An antibody Fv against the transcriptional regulator TrmB from Haloarchaeobius

The target was TrmB, a sugar-specific transcriptional regulator from the archaeon Haloarchaeobius; the sequence used may be one domain of it. The binder was an antibody Fv, a heavy and a light variable domain. Structures and changes in binding alike were computed with a prediction model, and nothing was measured in the laboratory.

Target sequence: MSTQRAVLRQTTEPIPAELTSPTAKLIYLYLDTTGQSTVDEMQQSLDIPKLALFSVLGSLTDTGLVECDGDCYAAS

Starting binder: VH: DVQLVESGGGLVQPGGSRKLSCSASGFTISDYLVHWVRQAPEKGLEWVAYISRKRGTTYYADTVKGRFTISRDDPKNTLFLQMTSLRSEDTAMYYCVRVFGVSINQLQMFWGQGTTLTVSS VL: DIVMTQATSSVPVTPGESVSISCRSSKSIDPENPRTSLYWFLQRPGQSPQLLIYRFSNRASGVPDRFSGSGSGTAFTLTISRLEAEDVGVYYCMQRYGRRSTFGAGTKLELK

Predicted structure:
């Protein structure tokens, strides 16, 4: 685990109420705590199938809870 | 109960400036992704700018970049679009649009009624 | 920028029929790519636009199941089965790629 990601972002904010699935909560919390991540990094770190990551990230980005810049995603 | 009310439009000469407002009620504007979208007369829709939730990250369409500034006054629960160097091509109905997920599988977009800007000499 | 083309500007329609509205993109858009999204909107006369479809094929809240979105690559379709009189208006597609969004020019459905 990168100490840089842990240092760059700390959150005390509650998980957004619209995140009802455990998978969406996990991805959001991971991004909020690590700062930013690629799909490959999330797949490796969270052991979530790539198809599920794609679906959830697409939805999180459409709602504005996650921002996408190039290959990286971050909590908004 | 949710409401978005745009204001500040009207007639402006080319090269002029104008600040549009979008007053939000029934929700806290900084909790949501909010866009400005415009619709020119007898033309389609054009995305103009957005401001992200808490971080307040802004992004602009190339057609307005450098001339328009989106901003937010959180105590007033109000979104702004500051426009400068206005051109006839900027004539449009301007909408603010709130994006909200009821869940990650249920997206909503709430549009205000719009305010009309006319840029004409 | 990705250009969205709705080649047909107006379609005369009759209630009860099925209607398809086409939208093409200048760049391939992969529905599985989380950087991309595709939306359909309806603007009824005198109203603000209304979201119908998001993320290619998902119906927005309150949108009847007679509306369906499909397509991939560069070709996308909104299909309206059993069209109702209230479905007239202008239909827009919009794509998002990363932080940028662009709309098609719109396709107007009018009663015959």

Binder residues carry the prefix H: or L: for their chain, and target residues carry none. Numbering runs sequentially along each chain, not by an antibody scheme.

The site combined a helical stretch (L51 to T63), a strand-and-turn segment (G64 to Y73), the C-terminal S76 and a loop near E13 to S21. Much of it was acidic: E13, E18, D62, E67, D69 and D71. In the starting model, H:R55 paired with E67, L:R35 with D71, L:R96 with D62 and L:R99 with D69. H:V99 and H:L107 rested against T63, while L:P34 sat among F54, L57 and Y73.

The first variant was H:K54→R/H:S103→D, in CDR-H2 and CDR-H3. Its predicted effect on binding was favorable, and it became the working design. H:K54 had made only slight contact with E13, whereas H:R54 formed a salt bridge with it. H:S103 had lightly touched E18; H:D103 formed a backbone-to-backbone hydrogen bond with E18 and another hydrogen bond to T20. The firmer pairing of arginine with an acid probably helped, though the two mutations were not separated.

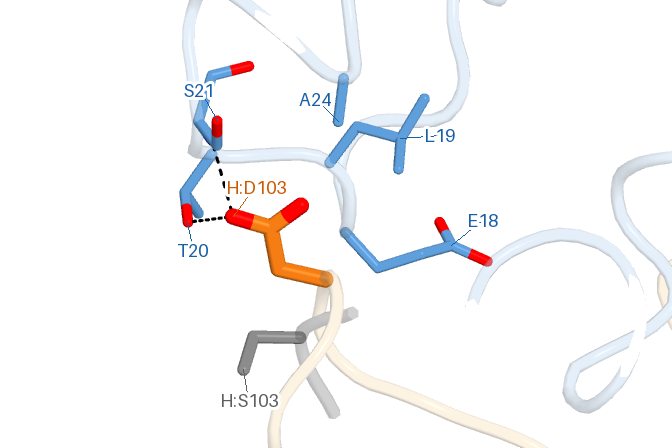
H:S103→D near E18 and T20 of the target, with the old side chain gray, the new one orange and the target's residues blue. The close-ups each come from a single predicted structure, whose polar contacts are dashed; the description keeps to bonds found in a majority of the models.

Next came H:D103→N/H:L107→I/L:E32→D. Under these mutations, binding to the target was predicted to be worse, and the working design stood. H:N103 kept only light contact with E18, losing both hydrogen bonds. H:I107, in CDR-H3, still met T63 but no longer D62, and L:D32, in CDR-L1, lost a slight contact with L51. The lost hydrogen bonds at H:103 are a plausible cause, but three mutations were made together.

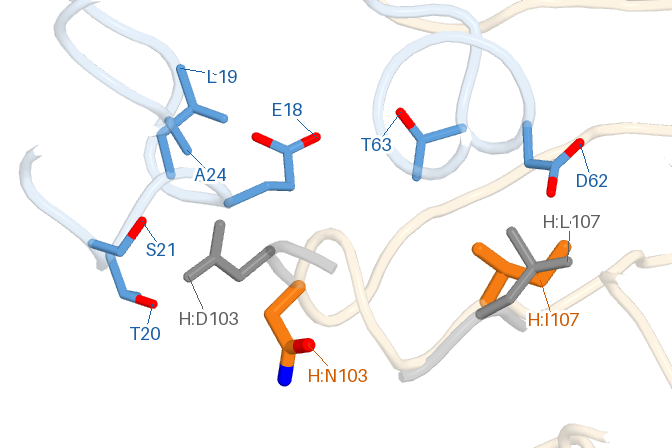
H:L107→I and H:D103→N, shown with E18, T20, D62 and T63 of the target.

The variant H:Y50→W/H:L107→V altered CDR-H2 and CDR-H3. As for the outcome, the binder was predicted to end up binding far worse, and it was set aside. H:Y50 had only brushed E67, and H:W50 made no steady contact. H:L107 had lain against D62 and T63, which H:V107 scarcely reached. Valine's smaller side chain may have left that contact underfilled.

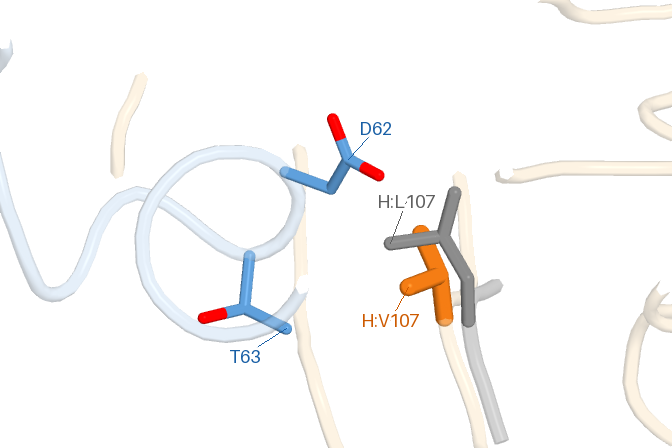
H:L107→V beside D62 and T63 of the target.

The next variant was H:N105→D/L:G98→E/L:R99→Q, one mutation in CDR-H3 and two in CDR-L3. The target was predicted to associate with it more readily than with the previous best, so all three were carried forward. H:105 had no steady target contact before or after. L:E98 replaced slight contact at C68 with packing against C68 and D69 and a side-chain hydrogen bond to the backbone of G70, despite the nearby like charge of D69. L:Q99 gave up the salt bridge with D69 but rested on E67 and bonded to the backbone of C68. The new polar contacts may have outweighed the lost ion pair; which mutation mattered is unknown.

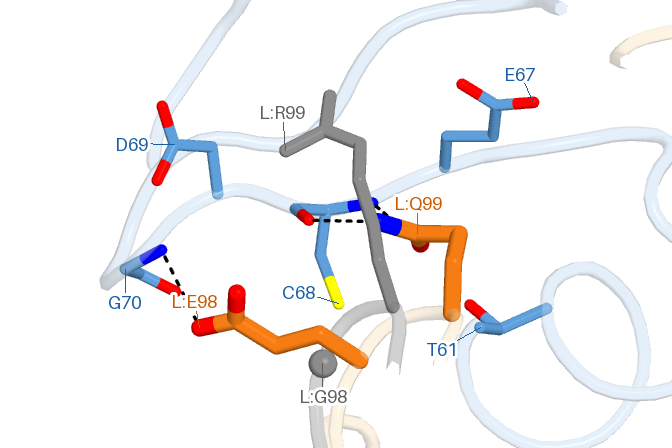
L:R99→Q and L:G98→E, shown with E67, C68, D69 and G70 of the target.

The variant H:Y32→R/L:R96→N changed CDR-H1 and CDR-L3. By prediction it was clearly a loser for binding the target, far worse than the working design, which was kept. H:R32 gained a salt bridge with E18, where H:Y32 had made only slight contact, but the backbone bond between H:D103 and E18 disappeared. L:R96 had paired with D62 and packed against T61; L:N96 held neither. Asparagine carries no charge to pair with D62, a likely part of the loss.

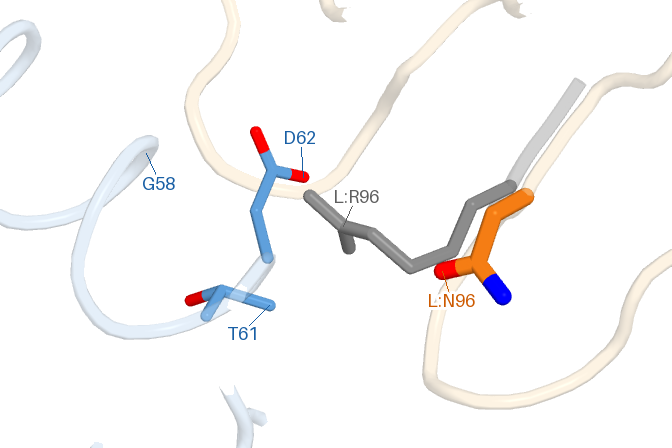
L:R96→N near T61 and D62 of the target.

H:Y32→F/L:S37→N followed, in CDR-H1 and CDR-L1. Its predicted effect on binding was strongly unfavorable, and the working design was unchanged. H:F32 touched E18 as lightly as the tyrosine had, and L:N37 kept the hydrogen bond to D62 that L:S37 had made. L:Y39 even gained packing against D62, while H:L107 lost its contact with T63. These modest shifts do not account for so large a predicted loss.

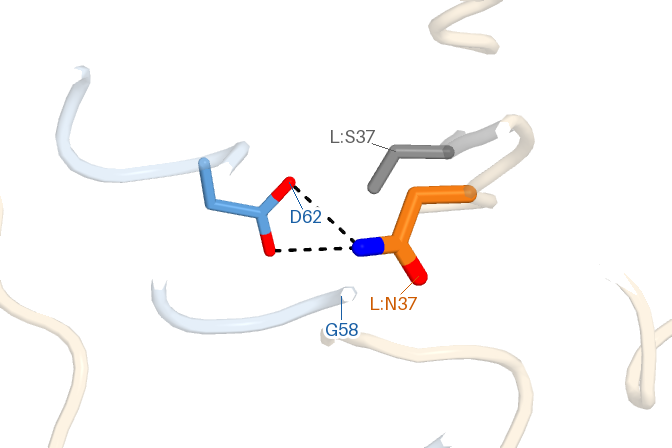
L:S37→N beside G58 and D62 of the target.

The variant H:D103→Y/L:Q99→F placed an aromatic ring in each CDR3 loop. Under it, binding to the target was predicted to be far worse, and neither mutation was kept. H:Y103 packed against T20 but lost the hydrogen bonds to E18 and T20. L:F99 lost the bond to the backbone of C68 and its packing on E67. Phenylalanine's side chain cannot form the hydrogen bond that glutamine had made, which may have contributed.

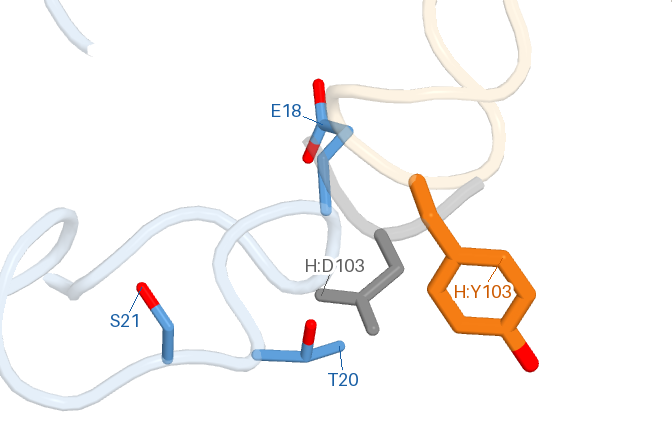
H:D103→Y near E18, T20 and S21 of the target.

In CDR-H2, H:Y50→A/H:S52→R was modeled next. The binder was predicted to end up binding worse, and the working design remained. H:Y50 had by then formed a hydrogen bond to E67, which H:A50 could not replace. H:R52 improved on the serine's slight contacts, packing against G64 and E67 and bonding to the backbone of G64 and V66. Those gains evidently did not compensate in the model, and the contacts do not fully show why.

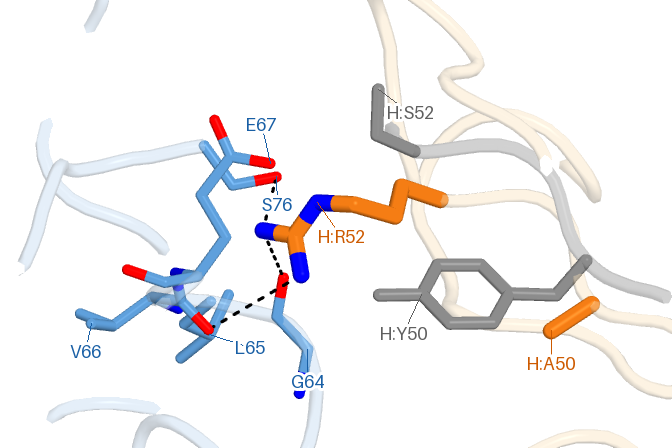
H:S52→R and H:Y50→A, shown with G64, V66 and E67 of the target.

Another CDR-H2 variant was H:S52→A/H:T57→N. The target was predicted to associate with it more readily than with the previous best, and it became the working design. H:A52 touched E67 and S76 as lightly as the serine had. H:T57 had barely met E67, whereas H:N57 packed against it and formed a hydrogen bond. Asparagine's polar side chain suits that acid, which may explain the gain, although the two mutations were tested only together.

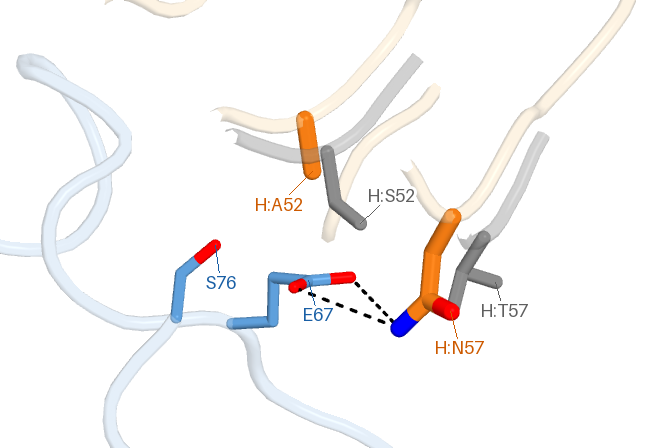
H:S52→A and H:T57→N beside E67 and S76 of the target.

The variant H:R53→L/H:D103→Y joined a CDR-H2 mutation to one in CDR-H3. It was predicted to be a clear loser for binding the target, far below the working design, which stayed in place. H:R53 had bonded to Y28 and to the backbone of S76 while packing on L65 and S76; H:L53 kept only a hydrogen bond from its own backbone to S76. H:Y103 again packed on T20 without the bonds to E18 and T20. Leucine's nonpolar side chain cannot replace arginine's hydrogen bonds, a probable factor.

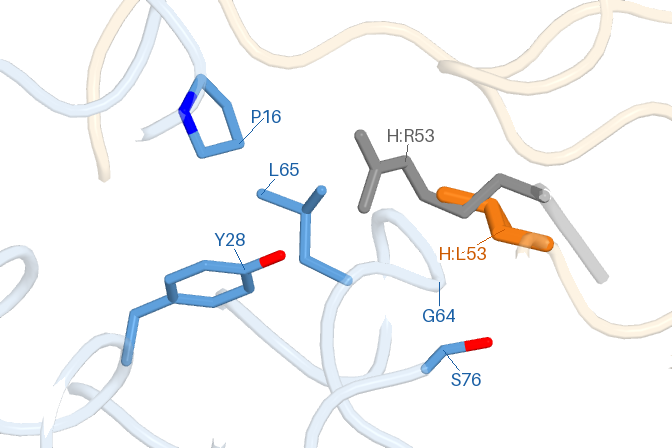
H:R53→L, shown with Y28, L65 and S76 of the target.

Then came H:N57→Y/H:G101→V/H:D103→N. The predicted effect on binding was unfavorable, and the working design was retained. H:Y57 only grazed E67, losing the asparagine's hydrogen bond and packing. H:V101 packed on E18 and T63, where glycine had made slight contact. H:N103 lost its bonds to E18 and T20, although H:I104 gained a backbone bond to E18. The weakened polar contacts at H:57 and H:103 may have outweighed the added packing.

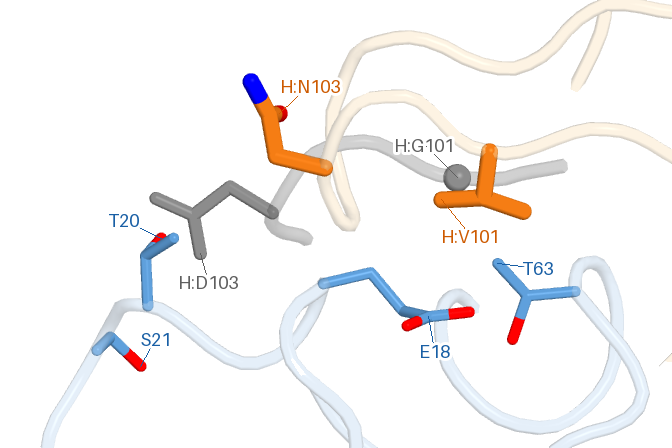
H:D103→N and H:G101→V near E18, T20 and T63 of the target.

The variant H:R54→H/H:D103→T/H:L107→D was predicted to bind the target far worse, and the working design was kept. H:H54 packed on S76 but lost the salt bridge with E13. H:T103 rested on E18 without the earlier hydrogen bonds, and H:D107 had no steady contact where leucine had met D62 and T63. Replacing a nonpolar side chain with an acid near D62 probably hurt, alongside the other losses.

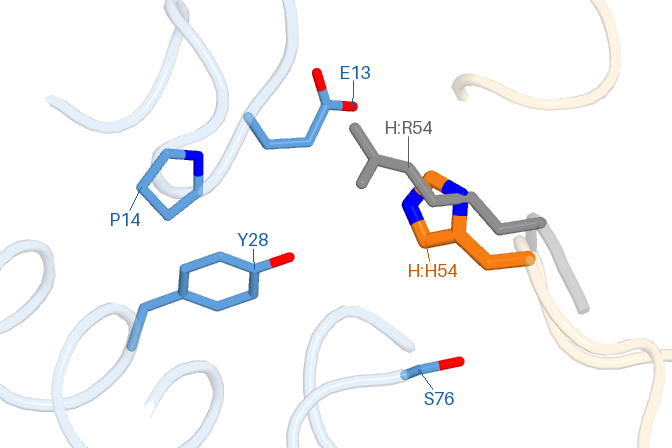
H:R54→H, shown with E13 and S76 of the target.

Three CDR-L1 positions changed in L:E32→L/L:R35→K/L:Y39→N. The binder was predicted to end up binding about as well as before, so the working design was not replaced. L:L32 still touched F54 lightly. L:K35 preserved the contacts of L:R35: packing on C68 and G70, a hydrogen bond to the backbone of G70 and a salt bridge with D71. L:N39 lost the tyrosine's hydrogen bond to D62, but L:R55 gained a salt bridge there, which may have offset it.

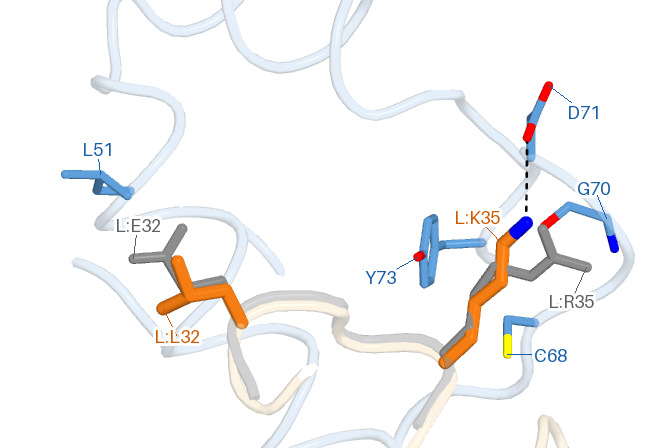
L:R35→K and L:E32→L, shown with L51, C68, G70 and D71 of the target.

The variant H:A52→D/H:L107→D put acids in CDR-H2 and CDR-H3. The target was predicted to associate with it far less readily than with the working design, which remained. H:D52 packed on E67, where alanine had made only slight contact, and H:D107 lost leucine's contacts with D62 and T63. Repulsion between H:D52 and E67 is a likely contributor.

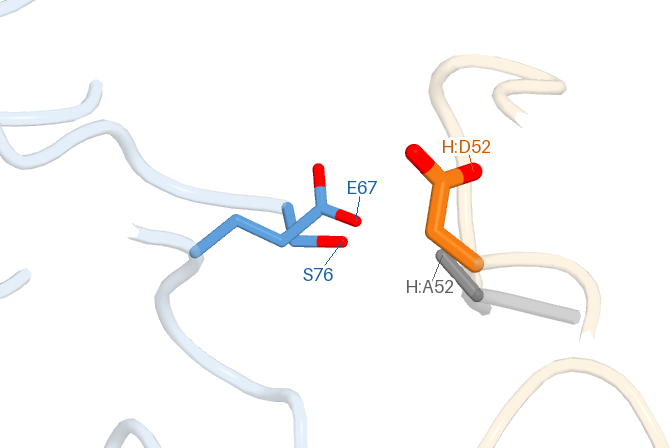
H:A52→D beside E67 and S76 of the target.

Finally, H:R53→V/H:L107→H/L:E98→Y was modeled. It was predicted to be a marked loser for binding the target, far worse than the working design, and was not carried forward. H:V53 kept only slight contacts and lost the arginine's hydrogen bonds to Y28 and S76. H:H107 bonded to S59 and still met T63, but not D62. L:Y98 held C68, D69 and G70 much as glutamate had, without the like charge. The loss of arginine at H:53 therefore seems the likelier contributor, though this was not isolated.

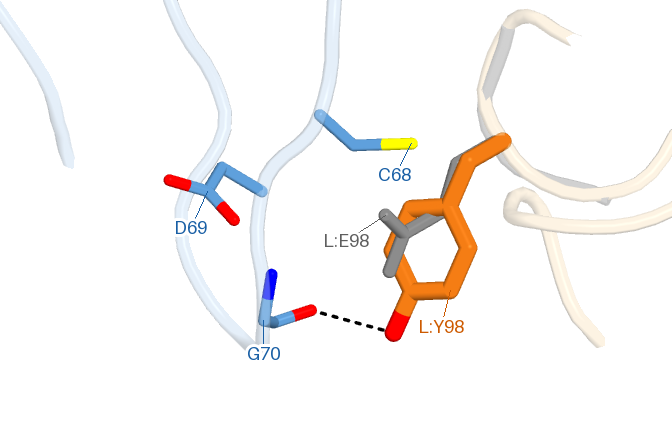
L:E98→Y, shown with C68, D69 and G70 of the target.

The overall best was the variant that introduced H:S52→A/H:T57→N, which also carried H:K54→R, H:S103→D, H:N105→D, L:G98→E and L:R99→Q. It was predicted to bind far better than the starting design.

Final binder: VH: DVQLVESGGGLVQPGGSRKLSCSASGFTISDYLVHWVRQAPEKGLEWVAYIARRRGNTYYADTVKGRFTISRDDPKNTLFLQMTSLRSEDTAMYYCVRVFGVDIDQLQMFWGQGTTLTVSS VL: DIVMTQATSSVPVTPGESVSISCRSSKSIDPENPRTSLYWFLQRPGQSPQLLIYRFSNRASGVPDRFSGSGSGTAFTLTISRLEAEDVGVYYCMQRYEQRSTFGAGTKLELK

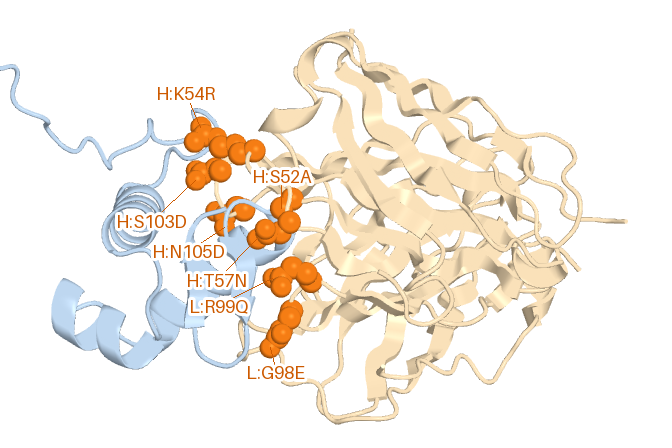
The whole final complex, with the target pale blue, the binder pale orange and the side chains that differ from the start shown as orange spheres.

What this target wants, as far as the predictions show, is a binder that answers its acidic surface with well-placed basic and polar side chains. They favor arginine at H:53, reaching Y28 and S76, at H:54, facing E13, and at L:96, facing D62. At L:35 a basic residue appears to be enough, since lysine kept arginine's contacts. Asparagine at H:57 suits E67, and a small residue at H:52 is preferable to arginine or aspartate. Aspartate at H:103 is favored for its bonds to E18 and T20; asparagine, tyrosine and threonine there all came in weaker variants. Leucine at H:107 fits against D62 and T63, and every replacement tried accompanied a predicted loss. In CDR-L3, the pair L:E98 and L:Q99 is favored, though the glutamate's closeness to D69 shows that charge alone does not predict the result. The predictions advise against nonpolar residues at H:53, added acids near E67 or D62, and loss of the basic residue facing D62. Because every variant combined mutations, these preferences remain provisional until each is tested alone.